User: The target is a cupin type-2 domain-containing protein from Pseudomonadota: MKLAAGGKIPPHTHPDERVTTVLSGTLFVGFGATFDETGMVSIPTGAVYVAPAQTPHYVWAKDGAVSYQEMGIGPTGTSFIPAKSPP
The starting antibody Fv is: VH: EVKLEESGGGLVQPGGSMKLSCAASGFTFSLYPMDWVRQSPEKGLEWVAEIQPEALSYAIHYAESVKGRFTVSRDDSKSSVYLQMNSLRAEDTGIYYCSGITLQYWGQGTLVTVSA VL: QVVLTQSPGIMSASPGEKVTITCSASSSVGNIYWFQQKPGTSPKLWIYSVSNLMSGVPARFRGSGSGTSYSLTISRMEAEDAATYYCQQNYPYPWTFGGGTKLEIK

Co-folded model of the target and the binder:
Amino acid sequence: MKLAAGGKIPPHTHPDERVTTVLSGTLFVGFGATFDETGMVSIPTGAVYVAPAQTPHYVWAKDGAVSYQEMGIGPTGTSFIPAKSPP
Amino acid sequence: EVKLEESGGGLVQPGGSMKLSCAASGFTFSLYPMDWVRQSPEKGLEWVAEIQPEALSYAIHYAESVKGRFTVSRDDSKSSVYLQMNSLRAEDTGIYYCSGITLQYWGQGTLVTVSA
Amino acid sequence: QVVLTQSPGIMSASPGEKVTITCSASSSVGNIYWFQQKPGTSPKLWIYSVSNLMSGVPARFRGSGSGTSYSLTISRMEAEDAATYYCQQNYPYPWTFGGGTKLEIK
């Protein structure tokens, strides 16, 4: 998985638990149904974060391009959270 | 305001080809998945295809009934999604909707009629 | 693929009556949406992720269920609720819709 500099993935869920390891760059992560740039947690190269099953989360390559690996038991999918006024 | 507008429908003979387009506005198109869904009196609503955004590697999925015949694509610079339909059959007749953000938003649809 | 069977296919309800529409899946599904469609218009997402009402959907609507059994309930029918309702599963692929329930006002 790669996210270009400034790239975002809006709030979404997976049916399975996802474990993400950052391979290069810094990935910013938030939890919730609304993309909120404040309070996102930075995940640096070599660090890991977990998105539990069915848990809304979003990510941002705020400080440049990021590469990362996601692992889950599967089967998996991605469902985006409906929003009244999507960005 | 989110707007989706399909175009390119019409009458085509069995075995023919047709390309549908959908122009989107009112949201950041490149962040979100886009889907095609069709509707007919005989089969009701039928999901056809989905293309994910670049951040999800443009992953594509198809309904079994259209695999190998239909190709979904997107052009983020034009905020547009397309459906190339080949080897068309009578069963493909219906209103084709463009839908965005995991089926949250829908266009008005474009009619495709496959008839001899 | 997962088959979604809606029941009933057609029903009528008087104003103020409680309405329940069911959606049965042929195997367990992970995500159920409900759509409302009125004649001559596109479907509208009405309820997402089993139980969450879209903005603007009246509070008399409720979604519930798990596994293979899901329902849409209207606590008190109103004339504006007359429409066709579709359930839809979007996990797993391929995605599928139910056959629809046409709800009429008496």
How does it sit?

Advisor: Mostly against the target's C-terminal loop. Heavy-chain CDR-H1, H2 and H3 surround target Phe80, CDR-H1 and H3 reach Pro86, and the light chain meets Pro15, Gln54, Pro75 and Pro82. Numbering is sequential along each chain, and the starting design is the first reference. All structures and binding outcomes here are computed estimates, not measurements.

User: What do heavy-chain Leu31Tyr and Leu56Phe do with light-chain Gly30Asn?

Advisor: Predicted affinity rises, and this mutant becomes the reference. In CDR-H2, Phe56 keeps leucine's contacts with target Thr78 and Phe80 and adds Met1, Ile9, His12 and His14, suggesting that the ring fills a pocket. In CDR-H1, Tyr31 reaches beyond target Pro10 to Lys8 and Pro87. In CDR-L1, Asn30's side chain replaces glycine's backbone in hydrogen bonding to target Gln54. No single edit can be credited.

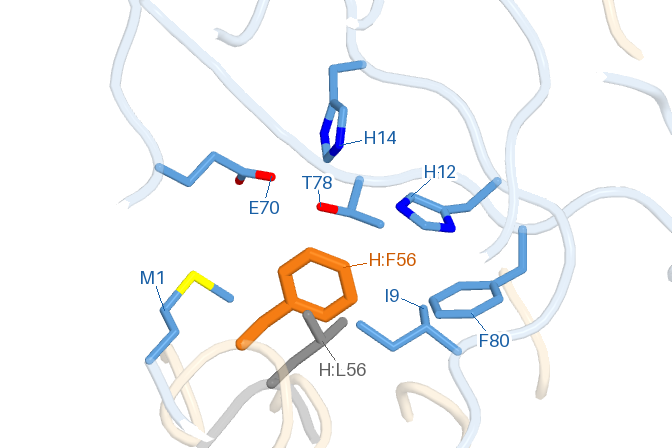
Heavy-chain Leu56Phe, old side chain gray and new orange, with target Met1, Ile9, His12, His14, Thr78 and Phe80 in blue. In every panel, a dashed line is a polar contact in that particular model; only those that persist from model to model count as bonds in the text.

User: Heavy-chain Tyr31His with light-chain Asn90Asp?

Advisor: The predicted effect is negative. The smaller heavy-chain His31 loses target Pro10 and only grazes Lys8 and Pro87. Asp90 in CDR-L3 gains a hydrogen bond to target Ser79, which apparently does not compensate.

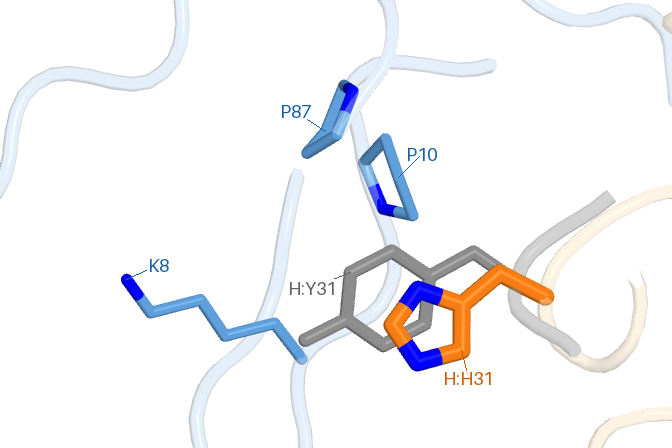
Heavy-chain Tyr31His near target Lys8, Pro10 and Pro87.

User: Heavy-chain Tyr105Ser with light-chain Tyr91Trp?

Advisor: Predicted affinity is essentially unchanged, so the reference stays. Ser105 in CDR-H3 gives up target Pro86, while Trp91 in CDR-L3 rests against target Pro15 and Pro75 as tyrosine does. Both edits may be tolerated, or they may cancel.

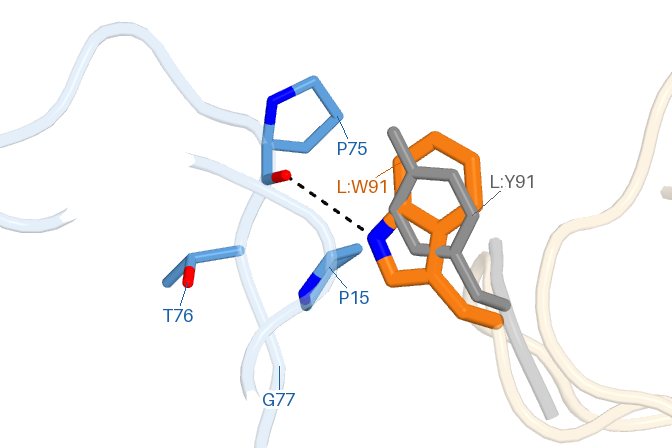
Light-chain Tyr91Trp beside target Pro15 and Pro75.

User: Light-chain Tyr48Leu and Ser55Trp?

Advisor: This is a much poorer predicted binder. Framework position 48 still meets target Pro82, and CDR-L2 position 55 still meets Lys84, but heavy-chain contacts with target Pro86 and Pro87 disappear. Losing one ring and adding a bulky one may shift the target's tail.

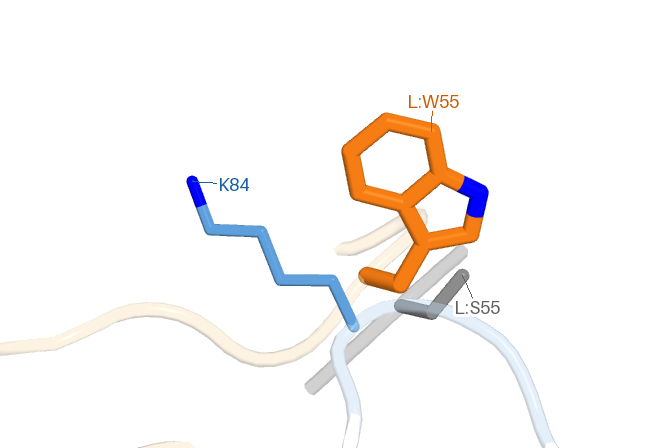
Light-chain Ser55Trp beside target Lys84.

User: Heavy-chain Tyr31Glu with light-chain Asn30Gly?

Advisor: Predicted affinity falls sharply. Heavy-chain Glu31 retains only target Pro10, forming no salt bridge to Lys8, and light-chain Gly30 loses the hydrogen bond to target Gln54. A charge beside nonpolar proline may be costly.

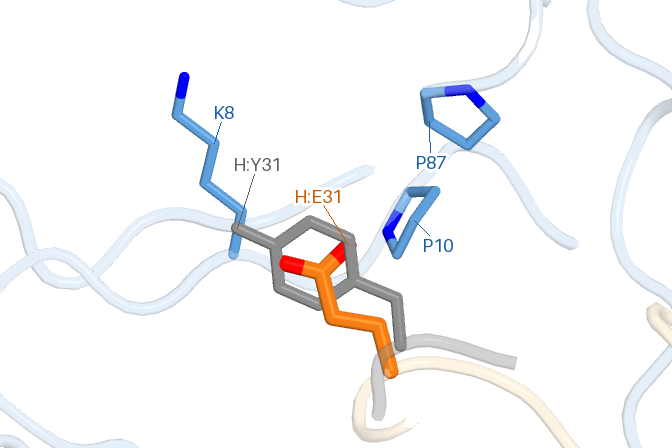
Heavy-chain Tyr31Glu near target Lys8, Pro10 and Pro87.

User: Light-chain Tyr48Phe and Met54Phe?

Advisor: The pair is expected to enhance affinity and is carried into the reference. Framework position 48 and CDR-L2 position 54 contact target Pro82 both before and after. Flat, nonpolar rings plausibly fit proline better, enough to outweigh the loss of light-chain Asn30's hydrogen bond to target Gln54.

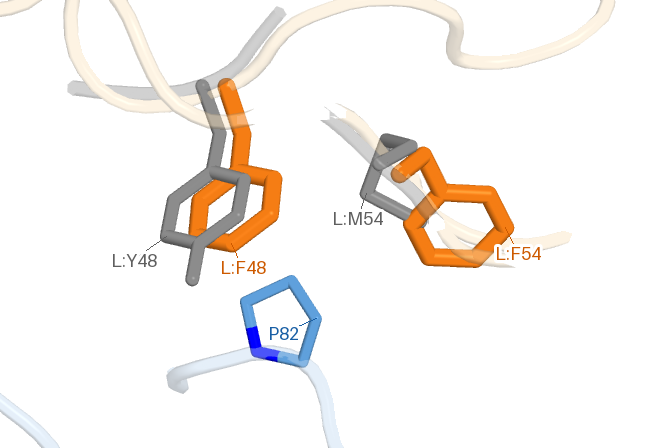
Light-chain Tyr48Phe and Met54Phe around target Pro82.

User: Heavy-chain Phe56Gln with light-chain Phe48Val?

Advisor: The predicted effect is strongly negative, and the complex cannot be placed reliably. The edits remove rings from both the target's Phe80 pocket and its Pro82 patch, so lost nonpolar contact is a likely cause.

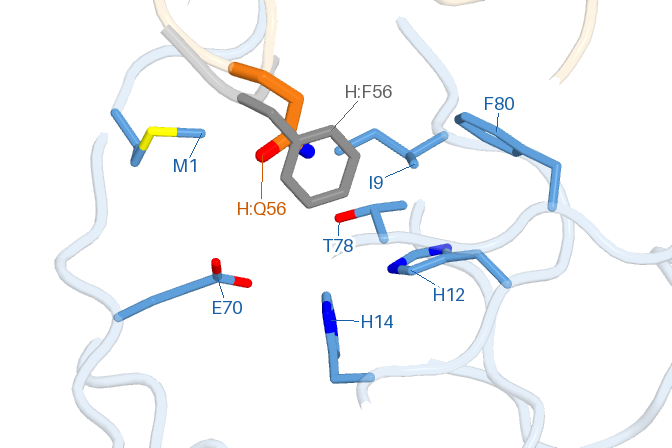
Heavy-chain Phe56Gln with target Met1, Ile9, His12, His14, Thr78 and Phe80.

User: Heavy-chain Thr28Gly with light-chain Phe48Tyr and Tyr91Leu?

Advisor: These are expected to reduce affinity greatly. Heavy-chain Gly28 keeps its backbone hydrogen bond to target Pro87, and light-chain Tyr48 still meets Pro82. Light-chain Leu91, however, slips from target Pro75 toward Thr76 and Gly77, losing a hydrogen bond. Heavy-chain Phe56 also leaves target His12 and His14, hinting at a wider shift.

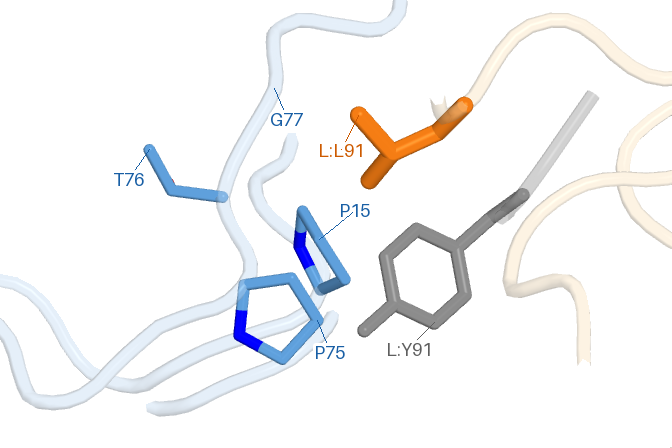
Light-chain Tyr91Leu near target Pro15, Pro75, Thr76 and Gly77.

User: Heavy-chain Tyr31Phe with light-chain Tyr93Ser?

Advisor: Predicted affinity falls a long way. Heavy-chain Phe31 keeps tyrosine's partners, while Ser93 in CDR-L3 loses only faint contact with target Thr76 and Gly77. Those changes explain little, but heavy-chain Phe56 also loses target His12, His14 and Phe80.

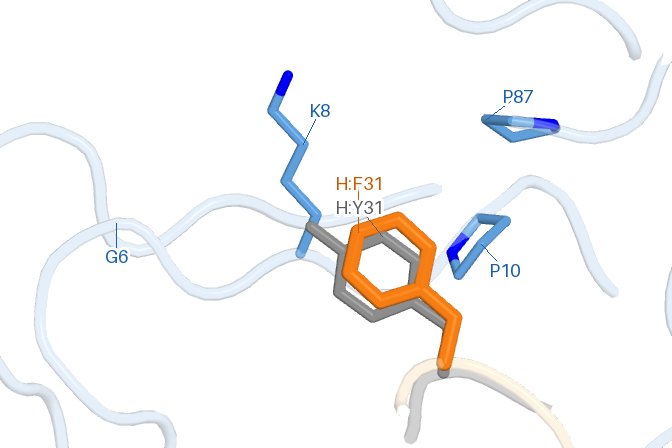
Heavy-chain Tyr31Phe near target Lys8, Pro10 and Pro87.

User: Heavy-chain Phe27Gly, Tyr32Ile and Thr102Lys?

Advisor: The mutant is a far poorer predicted binder, with no dependable binding arrangement. In the reference, Tyr32 in CDR-H1 spans target Pro10, Phe80, Pro86 and Pro87, and Thr102 in CDR-H3 hydrogen bonds to the target's Phe80 backbone. Heavy-chain Phe27 only brushes the target but may support its own loop. Any of these losses could matter.

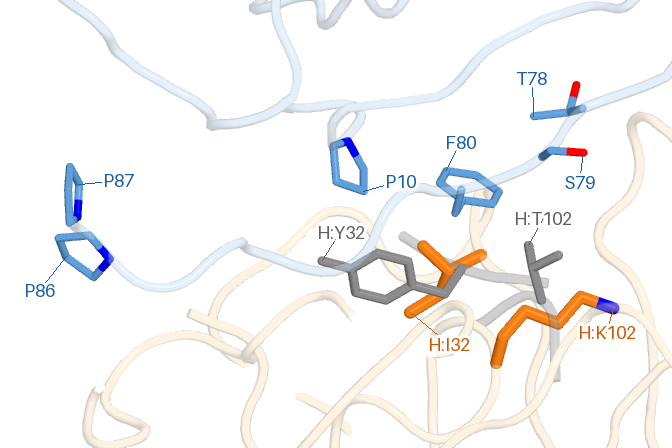
Heavy-chain Tyr32Ile and Thr102Lys with target Pro10, Ser79, Phe80, Pro86 and Pro87.

User: Heavy-chain Pro33Phe with light-chain Tyr33Val and Phe48Tyr?

Advisor: The predicted effect is negative and large. Phe33 in CDR-H1 keeps target Phe80 and adds Thr78, but heavy-chain Phe56 loses target His12 and His14, possibly through crowding. Light-chain Val33 gives up a slight touch on target Phe80, while Tyr48 stays against target Pro82.

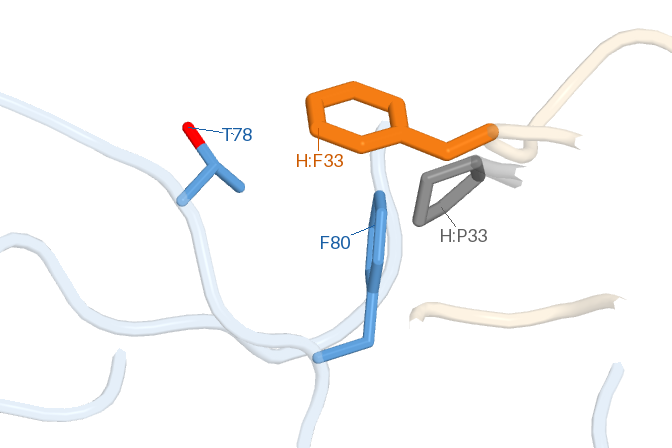
Heavy-chain Pro33Phe beside target Thr78 and Phe80.

User: Heavy-chain Tyr31Leu with light-chain Asn90His?

Advisor: This is a better predicted binder and takes over as the reference. Light-chain His90 turns marginal contact with target Ser79 into a hydrogen bond, and Asn30 regains its bond to target Gln54. Heavy-chain Leu31 meets only target Pro10, so tyrosine's extra reach seems dispensable. Aspartate also bonds to target Ser79 in a poorer predicted binder, so that bond alone guarantees nothing.

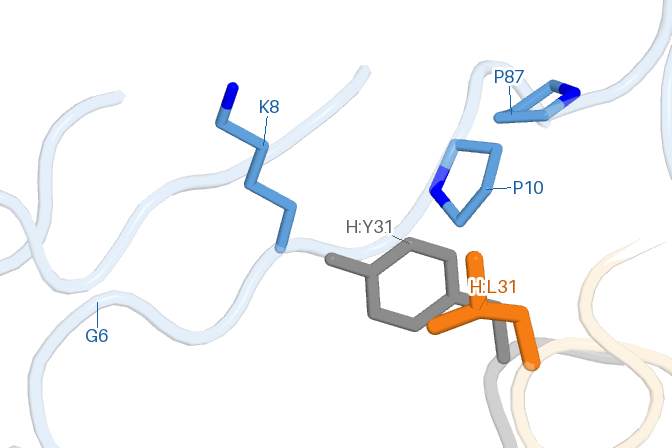
Heavy-chain Tyr31Leu near target Lys8, Pro10 and Pro87.

User: Heavy-chain Tyr32Ile with light-chain Pro92Val?

Advisor: Predicted affinity falls steeply. Heavy-chain Ile32 keeps target Pro87 but loses Pro10 and Phe80, probably lacking the ring's span. Val92 in CDR-L3 gains target Pro75, though removing proline may loosen that loop.

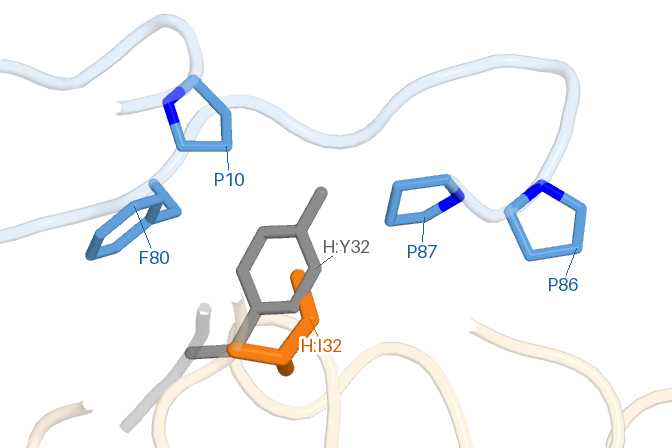
Heavy-chain Tyr32Ile with target Pro10, Phe80, Pro86 and Pro87.

User: Heavy-chain Ser57Gly with light-chain Tyr93Pro?

Advisor: These are expected to reduce affinity. CDR-H2 position 57 has no lasting target contact either way, and light-chain Pro93 trades glancing contact with target Thr76, Gly77 and Thr78 for Pro75. The contacts offer no clear explanation, though both edits alter backbone flexibility.

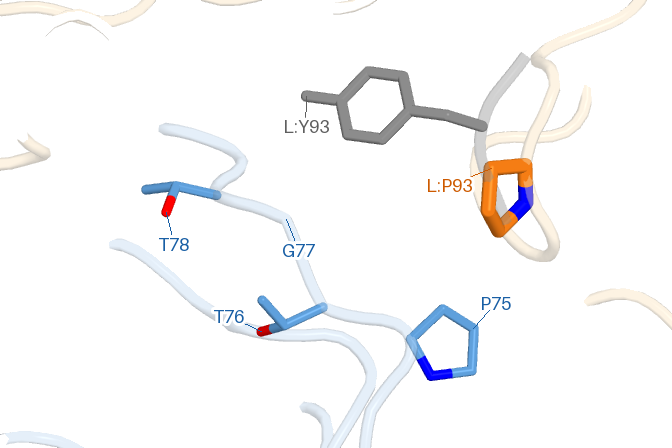
Light-chain Tyr93Pro near target Pro75, Thr76, Gly77 and Thr78.

User: Heavy-chain Phe56Thr with light-chain Tyr93His?

Advisor: The result is a much poorer predicted binder. Heavy-chain Thr56 reaches only target Met1, apparently too small to fill the pocket. Light-chain His93 drifts off the target, and hydrogen bonds to target Thr78 and Gln54 vanish elsewhere.

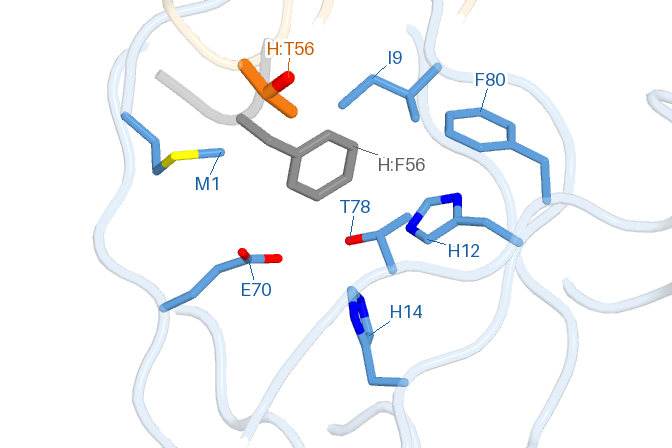
Heavy-chain Phe56Thr with target Met1, Ile9, His12, His14, Thr78 and Phe80.

User: Heavy-chain Phe27Thr and Thr102Ile?

Advisor: Predicted affinity falls heavily, and the docking becomes uncertain. The edits remove a ring beside target Pro86 and the hydroxyl that probably bonds to the target's Phe80 backbone. Isoleucine shares threonine's branching but cannot make that bond.

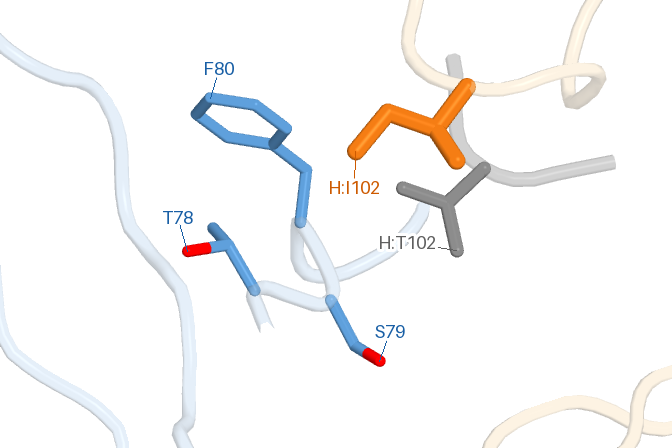
Heavy-chain Thr102Ile near target Thr78, Ser79 and Phe80.

User: Heavy-chain Tyr32Leu and Pro33Val?

Advisor: The predicted effect is severely negative, with no trustworthy placement. Both original residues lie against target Phe80, so replacing the ring and the rigid proline may disrupt its seat.

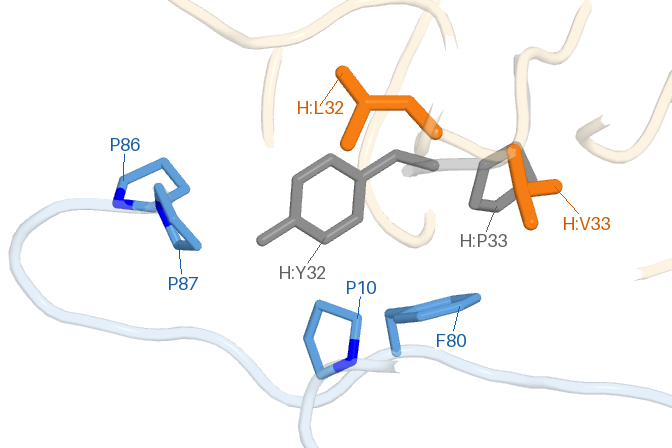
Heavy-chain Tyr32Leu and Pro33Val, laid onto the reference's pose, with target Pro10, Phe80, Pro86 and Pro87.

User: Which design comes out best?

Advisor: The current reference: VH: EVKLEESGGGLVQPGGSMKLSCAASGFTFSLYPMDWVRQSPEKGLEWVAEIQPEAFSYAIHYAESVKGRFTVSRDDSKSSVYLQMNSLRAEDTGIYYCSGITLQYWGQGTLVTVSA VL: QVVLTQSPGIMSASPGEKVTITCSASSSVNNIYWFQQKPGTSPKLWIFSVSNLFSGVPARFRGSGSGTSYSLTISRMEAEDAATYYCQQHYPYPWTFGGGTKLEIK

It differs from the start by heavy-chain Leu56Phe and light-chain Gly30Asn, Tyr48Phe, Met54Phe and Asn90His. It is a far better predicted binder, with a confidently modelled interface.

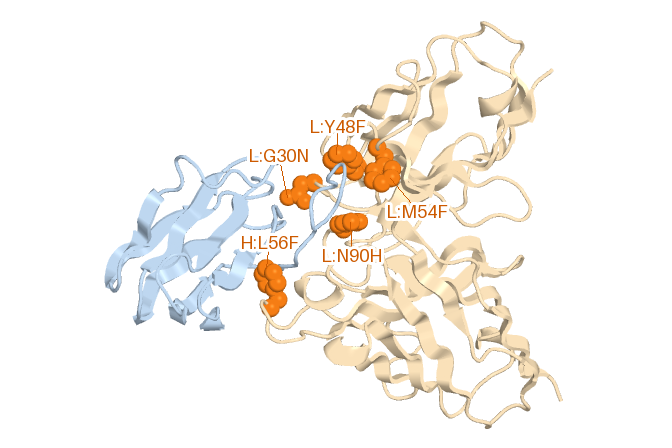
The final complex, target pale blue and binder pale orange, with side chains that differ from the start as orange spheres.

User: What does this target want from a binder?

Advisor: The predictions favor rings against its nonpolar patches: heavy-chain Phe56 in the pocket between target Ile9, His12, His14 and Phe80, heavy-chain Tyr32 and Pro33 against target Phe80, and light-chain Phe48 and Phe54 around target Pro82. An aromatic at light-chain 91 suits target Pro15, and leucine at heavy-chain 31 suffices for Pro10.

They also favor compact hydrogen-bonding side chains: heavy-chain Thr102 for the target's Phe80 backbone, light-chain His90 for Ser79, and light-chain Asn30 for Gln54.

They argue against small or polar residues at heavy-chain 56, aliphatic ones at heavy-chain 32 or light-chain 48, charge at heavy-chain 31, and bulk at heavy-chain 33. Heavy-chain Phe27 and light-chain Tyr93 also look worth keeping despite their modest contacts. Because every mutant combines edits, these preferences remain inferences.